Biochemist: The surface our nanobody covers is a strand and a neighbouring helix of an acylphosphatase-like domain-containing protein from Pyrobaculum. Numbering runs sequentially along each chain, without an antibody scheme.

The target: MKRIVVRARGELNVPGVPILRILKGEALRNSVTGEARLEGDTLYAVLEGPDESVERLLKFLPMASPAIKIREMQIREEDYTGKYHGFKITPS

The starting binder: EVQLVESGGGLVQPGRSLTLSCAASGFTVDGNMMGWYRQAPGKQRELVAAIYGSGGGAADSVKGRFTISRDNAKNSIYLQMNSLRPEDTALYYCAANSFSTGDMYWGQGTQVTVSS

Structure prediction before any mutation:
Amino acid sequence: MKRIVVRARGELNVPGVPILRILKGEALRNSVTGEARLEGDTLYAVLEGPDESVERLLKFLPMASPAIKIREMQIREEDYTGKYHGFKITPS
Amino acid sequence: EVQLVESGGGLVQPGRSLTLSCAASGFTVDGNMMGWYRQAPGKQRELVAAIYGSGGGAADSVKGRFTISRDNAKNSIYLQMNSLRPEDTALYYCAANSFSTGDMYWGQGTQVTVSS
């Protein structure tokens, strides 16, 4: 089990590409809990779950849509908390 | 001191292949996230591929053509670039992201030019 905090900057808020909903769907398919939000050109996420599941989700993001571009992706590992019961996105 | 040194760039014809290498020092590639980014003239830098844990992924624009890999014994990562196209012309950067600190490190880049 691990907790990863993600900051991705780039062209992520693209009309017709609901990147937060796409990420949530993939997180739930992989038993990853946490949250994500968009603020301007930056996607913020917290991913908690099994090590391999979180790893799959991290590599999924660059593949999520041909319309998105990631200029920079920073991550930080933190101690697993277990505080999430699903995957929350803002705005929904 | 962290250093990332890219190599393997060059001038190639469309449809050919290249392998980029990035040797790390002062930083352990295993257990951290490593990535390849590229920047074409007049464009913003973009993530091309990233590797973490047991496997890597590539951006959709290069999926099926580019593959990232890691060699922990050589403390290096690689980008295998197949079926190169003129639009792949760019300066390619190796990047490292420490999971424990969140710090990000960049190499100086290696030029890839795809032209007839």
């Amino acid at each position: 089990m691990k907790r990863i905090v993600v900051r991705a900057r780039g062209e992520l808020n693209v009309p017709g590409v609901p990147i937060l909903r796409i990420l949530k769907g993939e997180a739930l398919r992989n038993s990853v809990t946490g949250e994500a939000r968009l603020e301007g050109d930056t996607l913020y996420a917290v991913l908690e779950g099994p090590d391999e599941s979180v790893e799959r989700l991290l590599k999924f993001l660059p593949m999520a849509s041909p319309a998105i571009k990631i200029r920079e992706m920073q991550i930080r590992e933190e101690d697993y908390t277990g505080k999430y019961h699903g995957f929350k996105i803002t705005p929904s | 001191e962290v250093q990332l040194v890219e190599s393997g760039g060059g001038l190639v014809q469309p449809g050919r292949s290249l392998t980029l290498s990035c040797a790390a020092s002062g930083f352990t590639v295993d257990g951290n996230m490593m990535g390849w980014y590229r920047q074409a003239p007049g464009k913003q830098r973009e993530l091309v591929a990233a590797i973490y844990g047991s496997g890597g992924g590539a951006a959709d624009s290069v999926k099926g053509r580019f593959t990232i890999s890691r060699d922990n014994a050589k403390n290096s990562i690689y980008l295998q670039m197949n079926s190169l196209r003129p639009e792949d012309t760019a300066l390619y950067y190796c990047a490292a992201n420490s999971f424990s600190t969140g710090d990000m490190y960049w190499g100086q880049g290696t030029q890839v030019t795809v032209s007839s």

Structural biologist: Every structure and outcome here is a computed prediction, and none is an assay measurement. Each round is compared with the reference, the best design so far, initially the starting binder.

Biochemist: How does binder Asn97 to Gln, in CDR3, fare?

Structural biologist: It ranks far worse. Asn97 lies against target Gln74 and Ile75 and hydrogen-bonds to the Ile75 backbone, whereas the variant has no reliable placement. The extra methylene may push the amide past its partner.

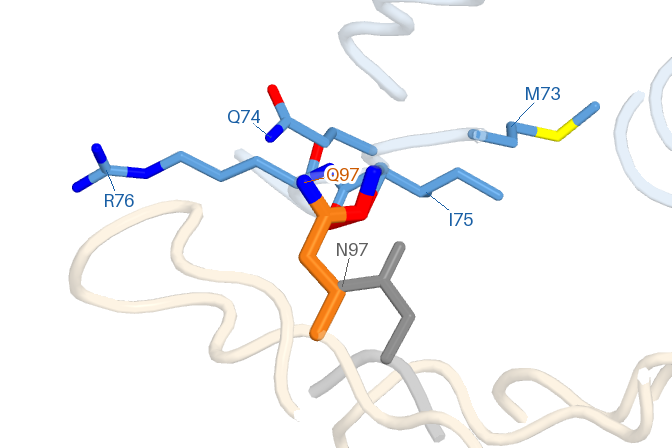
Asn97 to Gln, with the old side chain gray, the new one orange, and target Met73, Gln74, Ile75 and Arg76 blue. In every panel, a dashed line is a polar contact in that particular model; the text counts only contacts that most of the models share.

Biochemist: And Gly55 to Gln, in CDR2?

Structural biologist: That also ranks far worse. Gly55 only grazes target Lys59, and with glutamine the binding geometry becomes uncertain. So faint a contact explains little, though the loop may need glycine's backbone freedom.

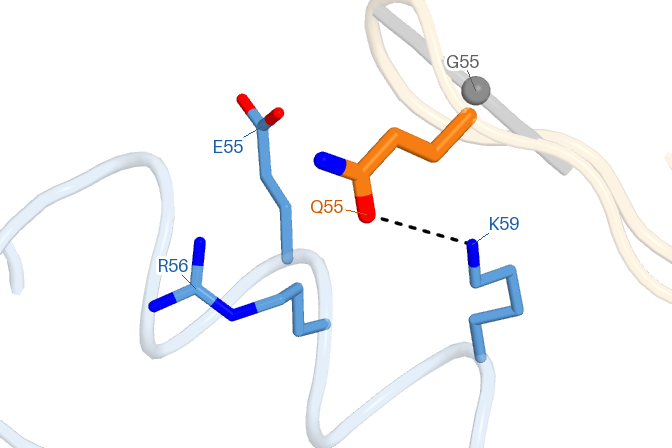
Gly55 to Gln, beside target Glu55, Arg56 and Lys59.

Biochemist: What about Tyr52 to Gly, in the same loop?

Structural biologist: The design ranks far worse. Tyr52 hydrogen-bonds to target Lys2 and rests on Glu55 and Leu58 in the helix. No convincing complex emerges with glycine, probably because the ring's packing is gone.

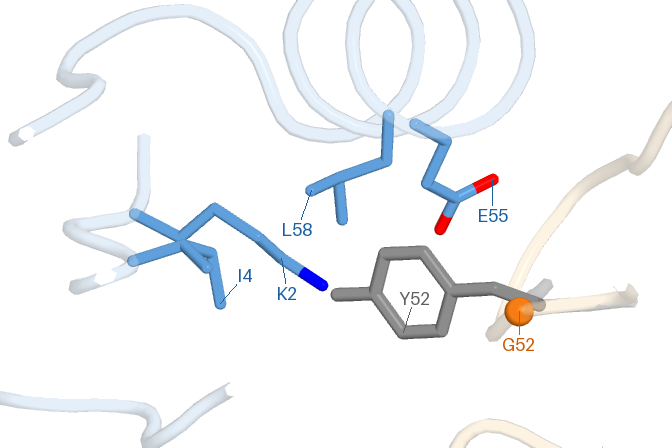
Tyr52 to Gly, overlaid on the reference pose, with target Lys2, Ile4, Glu55 and Leu58.

Biochemist: In CDR3, what does Phe99 to Trp do?

Structural biologist: It ranks far worse than the reference. Phe99 contacts target Ile75 and Glu77, with a main-chain hydrogen bond to the latter's backbone. The variant cannot be placed confidently, perhaps because the larger indole disrupts that pairing.

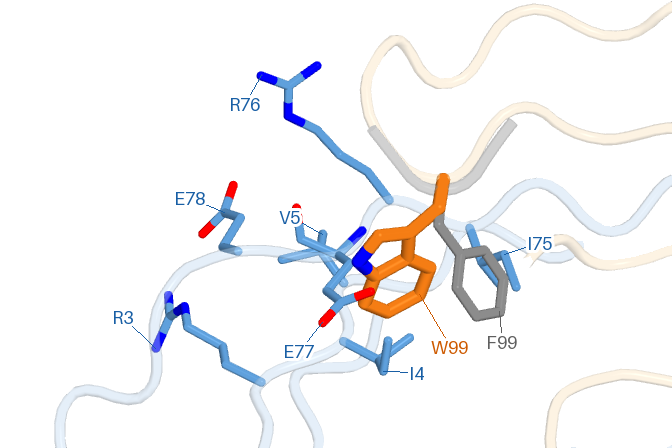
Phe99 to Trp, overlaid on the reference pose, near target Ile4, Ile75 and Glu77.

Biochemist: And Gly102 to Thr, further along CDR3?

Structural biologist: Far worse again. Gly102 skims target Gln74, Ile75 and Arg76, while threonine leaves the pose unresolved. There may be little room for a side chain beside the strand.

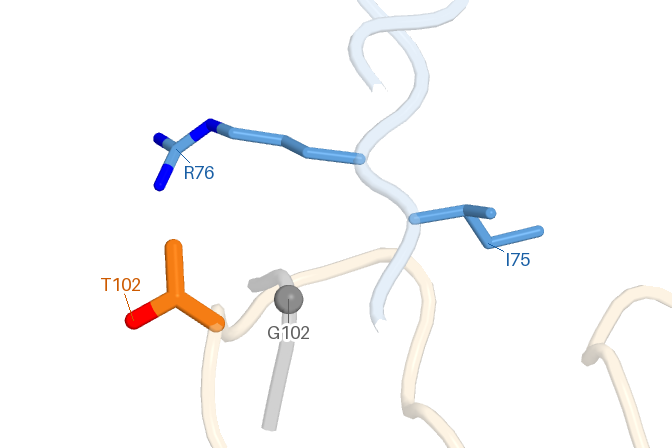
Gly102 to Thr, with target Ile75 and Arg76.

Biochemist: How about Met33 to Trp, in CDR1?

Structural biologist: This replacement ranks far worse. Met33 nestles against target Met73 and Ile75, and tryptophan yields no dependable arrangement. A flexible chain presumably fits this nonpolar patch better than a rigid ring.

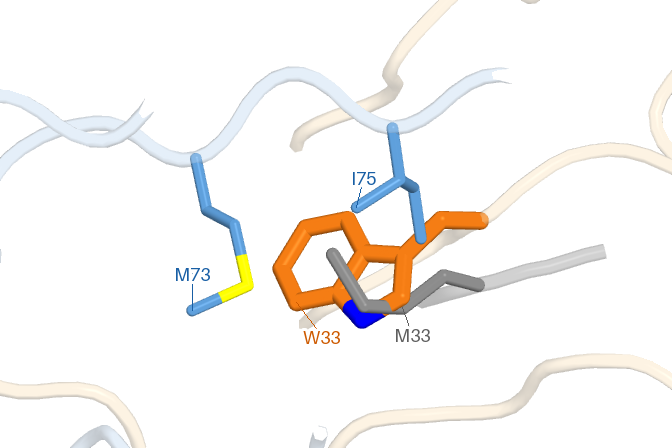
Met33 to Trp, facing target Met73 and Ile75.

Biochemist: Back in CDR3, what comes of Asn97 to Phe?

Structural biologist: A far worse ranking, with no trustworthy pose. Phenylalanine's side chain cannot replace asparagine's hydrogen bond to the target Ile75 backbone. Taken with glutamine, this suggests that both length and polarity matter.

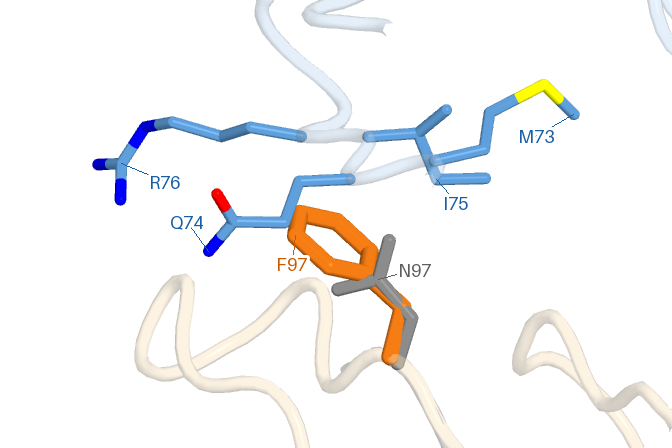
Asn97 to Phe, overlaid on the reference pose, along target Met73 through Arg76.

Biochemist: What happens with Gly56 to Glu, in CDR2?

Structural biologist: It ranks about level, so the reference stays. Both residues merely brush target Lys59. Opposite charges could attract, but no salt bridge appears in the model.

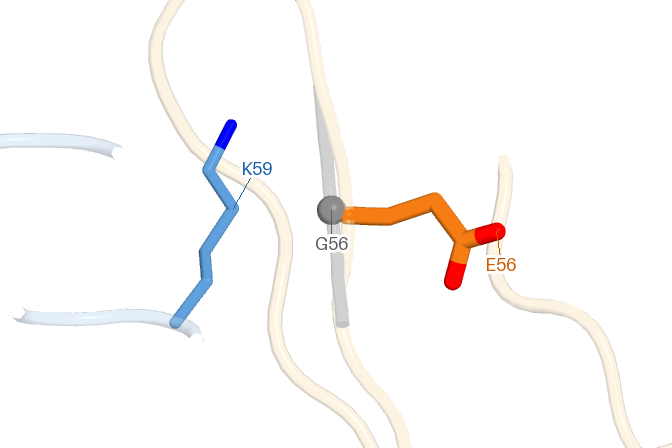
Gly56 to Glu, near target Lys59.

Biochemist: And nearby Gly53 to Ala?

Structural biologist: That one ranks far worse. Gly53 scarcely reaches target Glu55, yet one added methyl leaves the complex ill-defined. The contact doesn't account for this; a disturbed loop shape might.

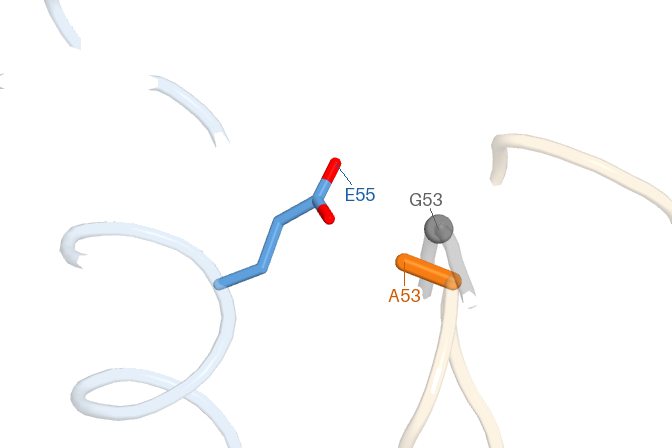
Gly53 to Ala, near target Glu55.

Biochemist: How does Gly102 to Leu compare?

Structural biologist: It ranks far worse. Glycine's light touch along target Gln74 through Arg76 gives way to an uncertain placement. Polar threonine and nonpolar leucine fare alike, which points to crowding or backbone geometry.

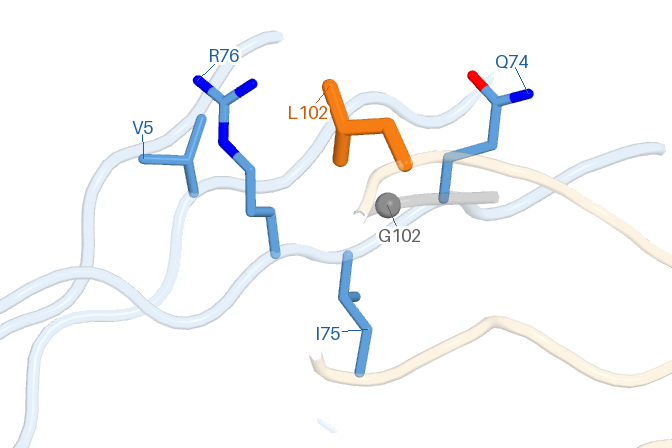
Gly102 to Leu, with target Val5, Gln74, Ile75 and Arg76.

Biochemist: What of Tyr52 to His?

Structural biologist: Histidine ranks worse, though less severely than glycine. No firm pose shows what survives of tyrosine's contacts with target Lys2, Glu55 and Leu58. A smaller, more polar ring may cover the leucine poorly.

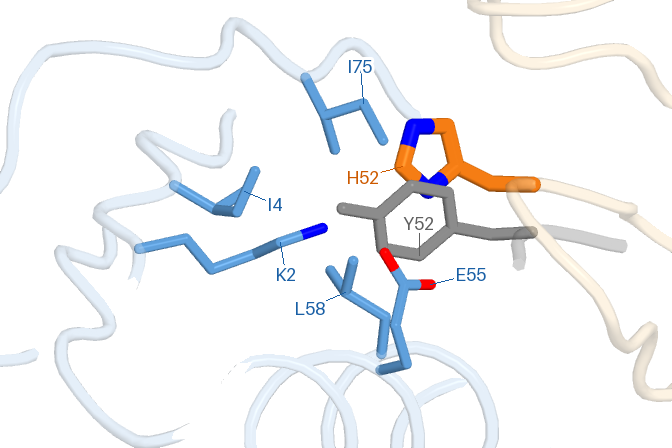
Tyr52 to His, among target Lys2, Ile4, Glu55, Leu58 and Ile75.

Biochemist: And Met33 to Phe?

Structural biologist: The variant ranks far worse, leaving the starting binder as the reference. Methionine's fit against target Met73 and Ile75 has no clear modelled counterpart. With both aromatics disfavored, hydrophobicity alone seems insufficient.

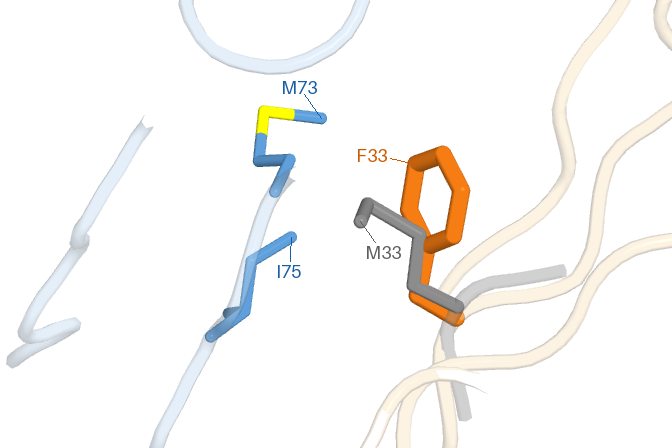
Met33 to Phe, beside target Met73 and Ile75.

Biochemist: What does Ala58 to Tyr do in CDR2?

Structural biologist: It ranks better, and binder Tyr58 enters the reference. Alanine just grazes target Met63, while tyrosine brushes Lys59, Pro62 and Met63. Broader coverage of the helix may help, but such light contacts don't fully explain the gain.

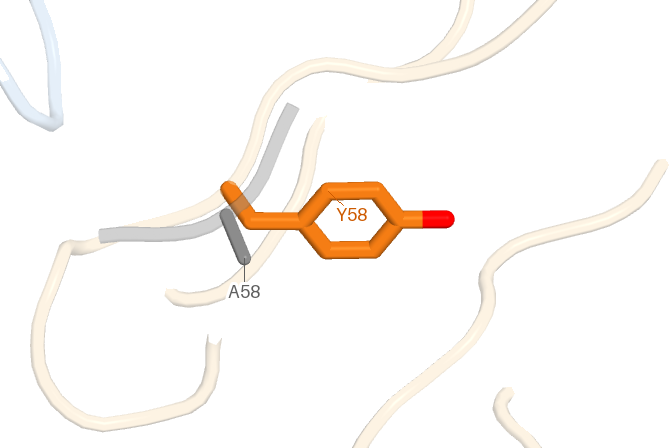
Ala58 to Tyr, with no target residue close enough to be drawn.

Biochemist: And next door, Gly57 to Ile?

Structural biologist: This ranks better than the Tyr58 reference and is carried forward too. Glycine hardly meets target Lys59, whereas isoleucine settles against Leu58, Lys59, Pro62 and Met73. Its branched hydrocarbon plausibly fills a nonpolar space between helix and strand.

Other contacts shift too. Binder Tyr52 gains packing against target Ile75 and a hydrogen bond to Glu77, and binder Trp106 meets target Glu72. Binder Arg45 loses its hydrogen bond to the target Arg71 backbone, while binder Leu47 and Asp60 stop packing against target Pro62 and Pro66, respectively.

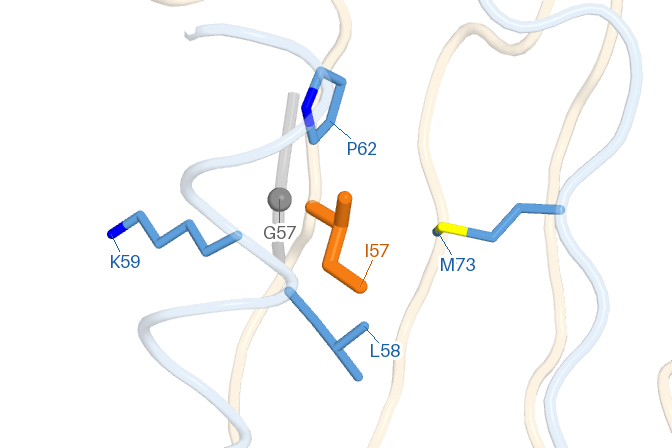
Gly57 to Ile, among target Leu58, Lys59, Pro62 and Met73.

Biochemist: How does Phe99 to Val fare on that background?

Structural biologist: Valine ranks better and joins the reference. It preserves the packing against target Ile75 and Glu77 and the backbone hydrogen bond, while binder Tyr52 now also leans on Glu77. Given the tryptophan round, a compact side chain may let this region seat more comfortably.

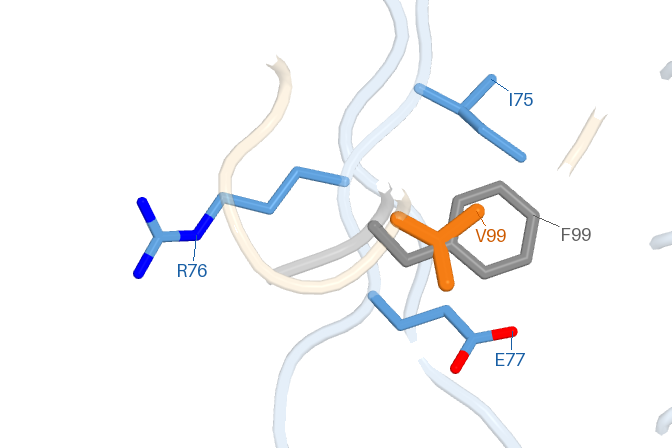
Phe99 to Val, alongside target Ile75, Arg76 and Glu77.

Biochemist: And Tyr52 to Phe?

Structural biologist: The ranking is essentially unchanged, so tyrosine stays. Phenylalanine retains packing against target Ile4, Leu58 and Ile75, but loses it at Glu55 and Glu77, along with the hydrogen bonds to Lys2 and Glu77. Alongside glycine and histidine, that suggests the six-membered ring matters more than the hydroxyl.

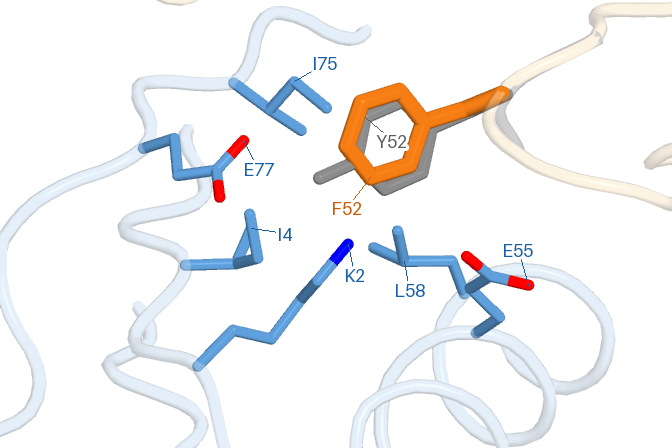
Tyr52 to Phe, with target Lys2, Ile4, Glu55, Leu58, Ile75 and Glu77.

Biochemist: Which design ranks best overall?

Structural biologist: The one combining Ala58 to Tyr, Gly57 to Ile and Phe99 to Val. It ranks far better than the start, and its predicted interface is confident.

Its sequence: EVQLVESGGGLVQPGRSLTLSCAASGFTVDGNMMGWYRQAPGKQRELVAAIYGSGGIYADSVKGRFTISRDNAKNSIYLQMNSLRPEDTALYYCAANSVSTGDMYWGQGTQVTVSS

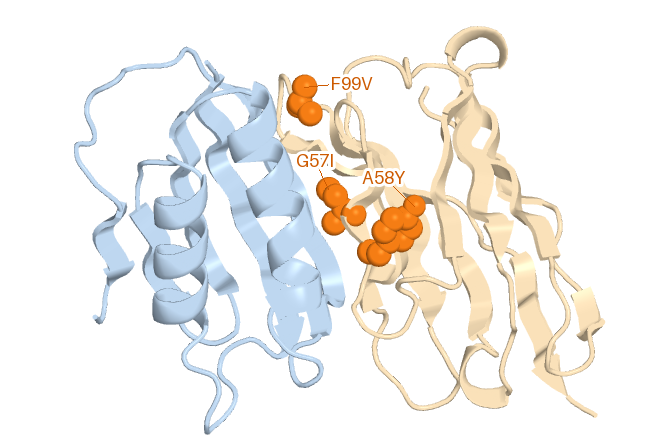
The whole final complex, with the target pale blue, the binder pale orange, and side chains differing from the start as orange spheres.

Biochemist: So what does this target want from a binder?

Structural biologist: The predictions favor hydrogen bonds along its exposed strand backbone. Binder Leu47 and Val99 pair their main chains with target Ile70 and Glu77, while the side chains of binder Tyr37 and Asn97 reach the backbone of target Met73 and Ile75.

They also favor well-fitted nonpolar packing across strand and helix. On the binder, that means flexible methionine at 33, tyrosine or phenylalanine at 52, isoleucine at 57 and compact valine at 99, with tyrosine at 58 helping for less clear reasons. They disfavor aromatics at 33, glycine or histidine at 52, larger replacements for Asn97, and tryptophan at 99. Binder Gly56 tolerates glutamate, but the predictions favor keeping glycine at 53, 55 and 102, however little those residues seem to touch the target.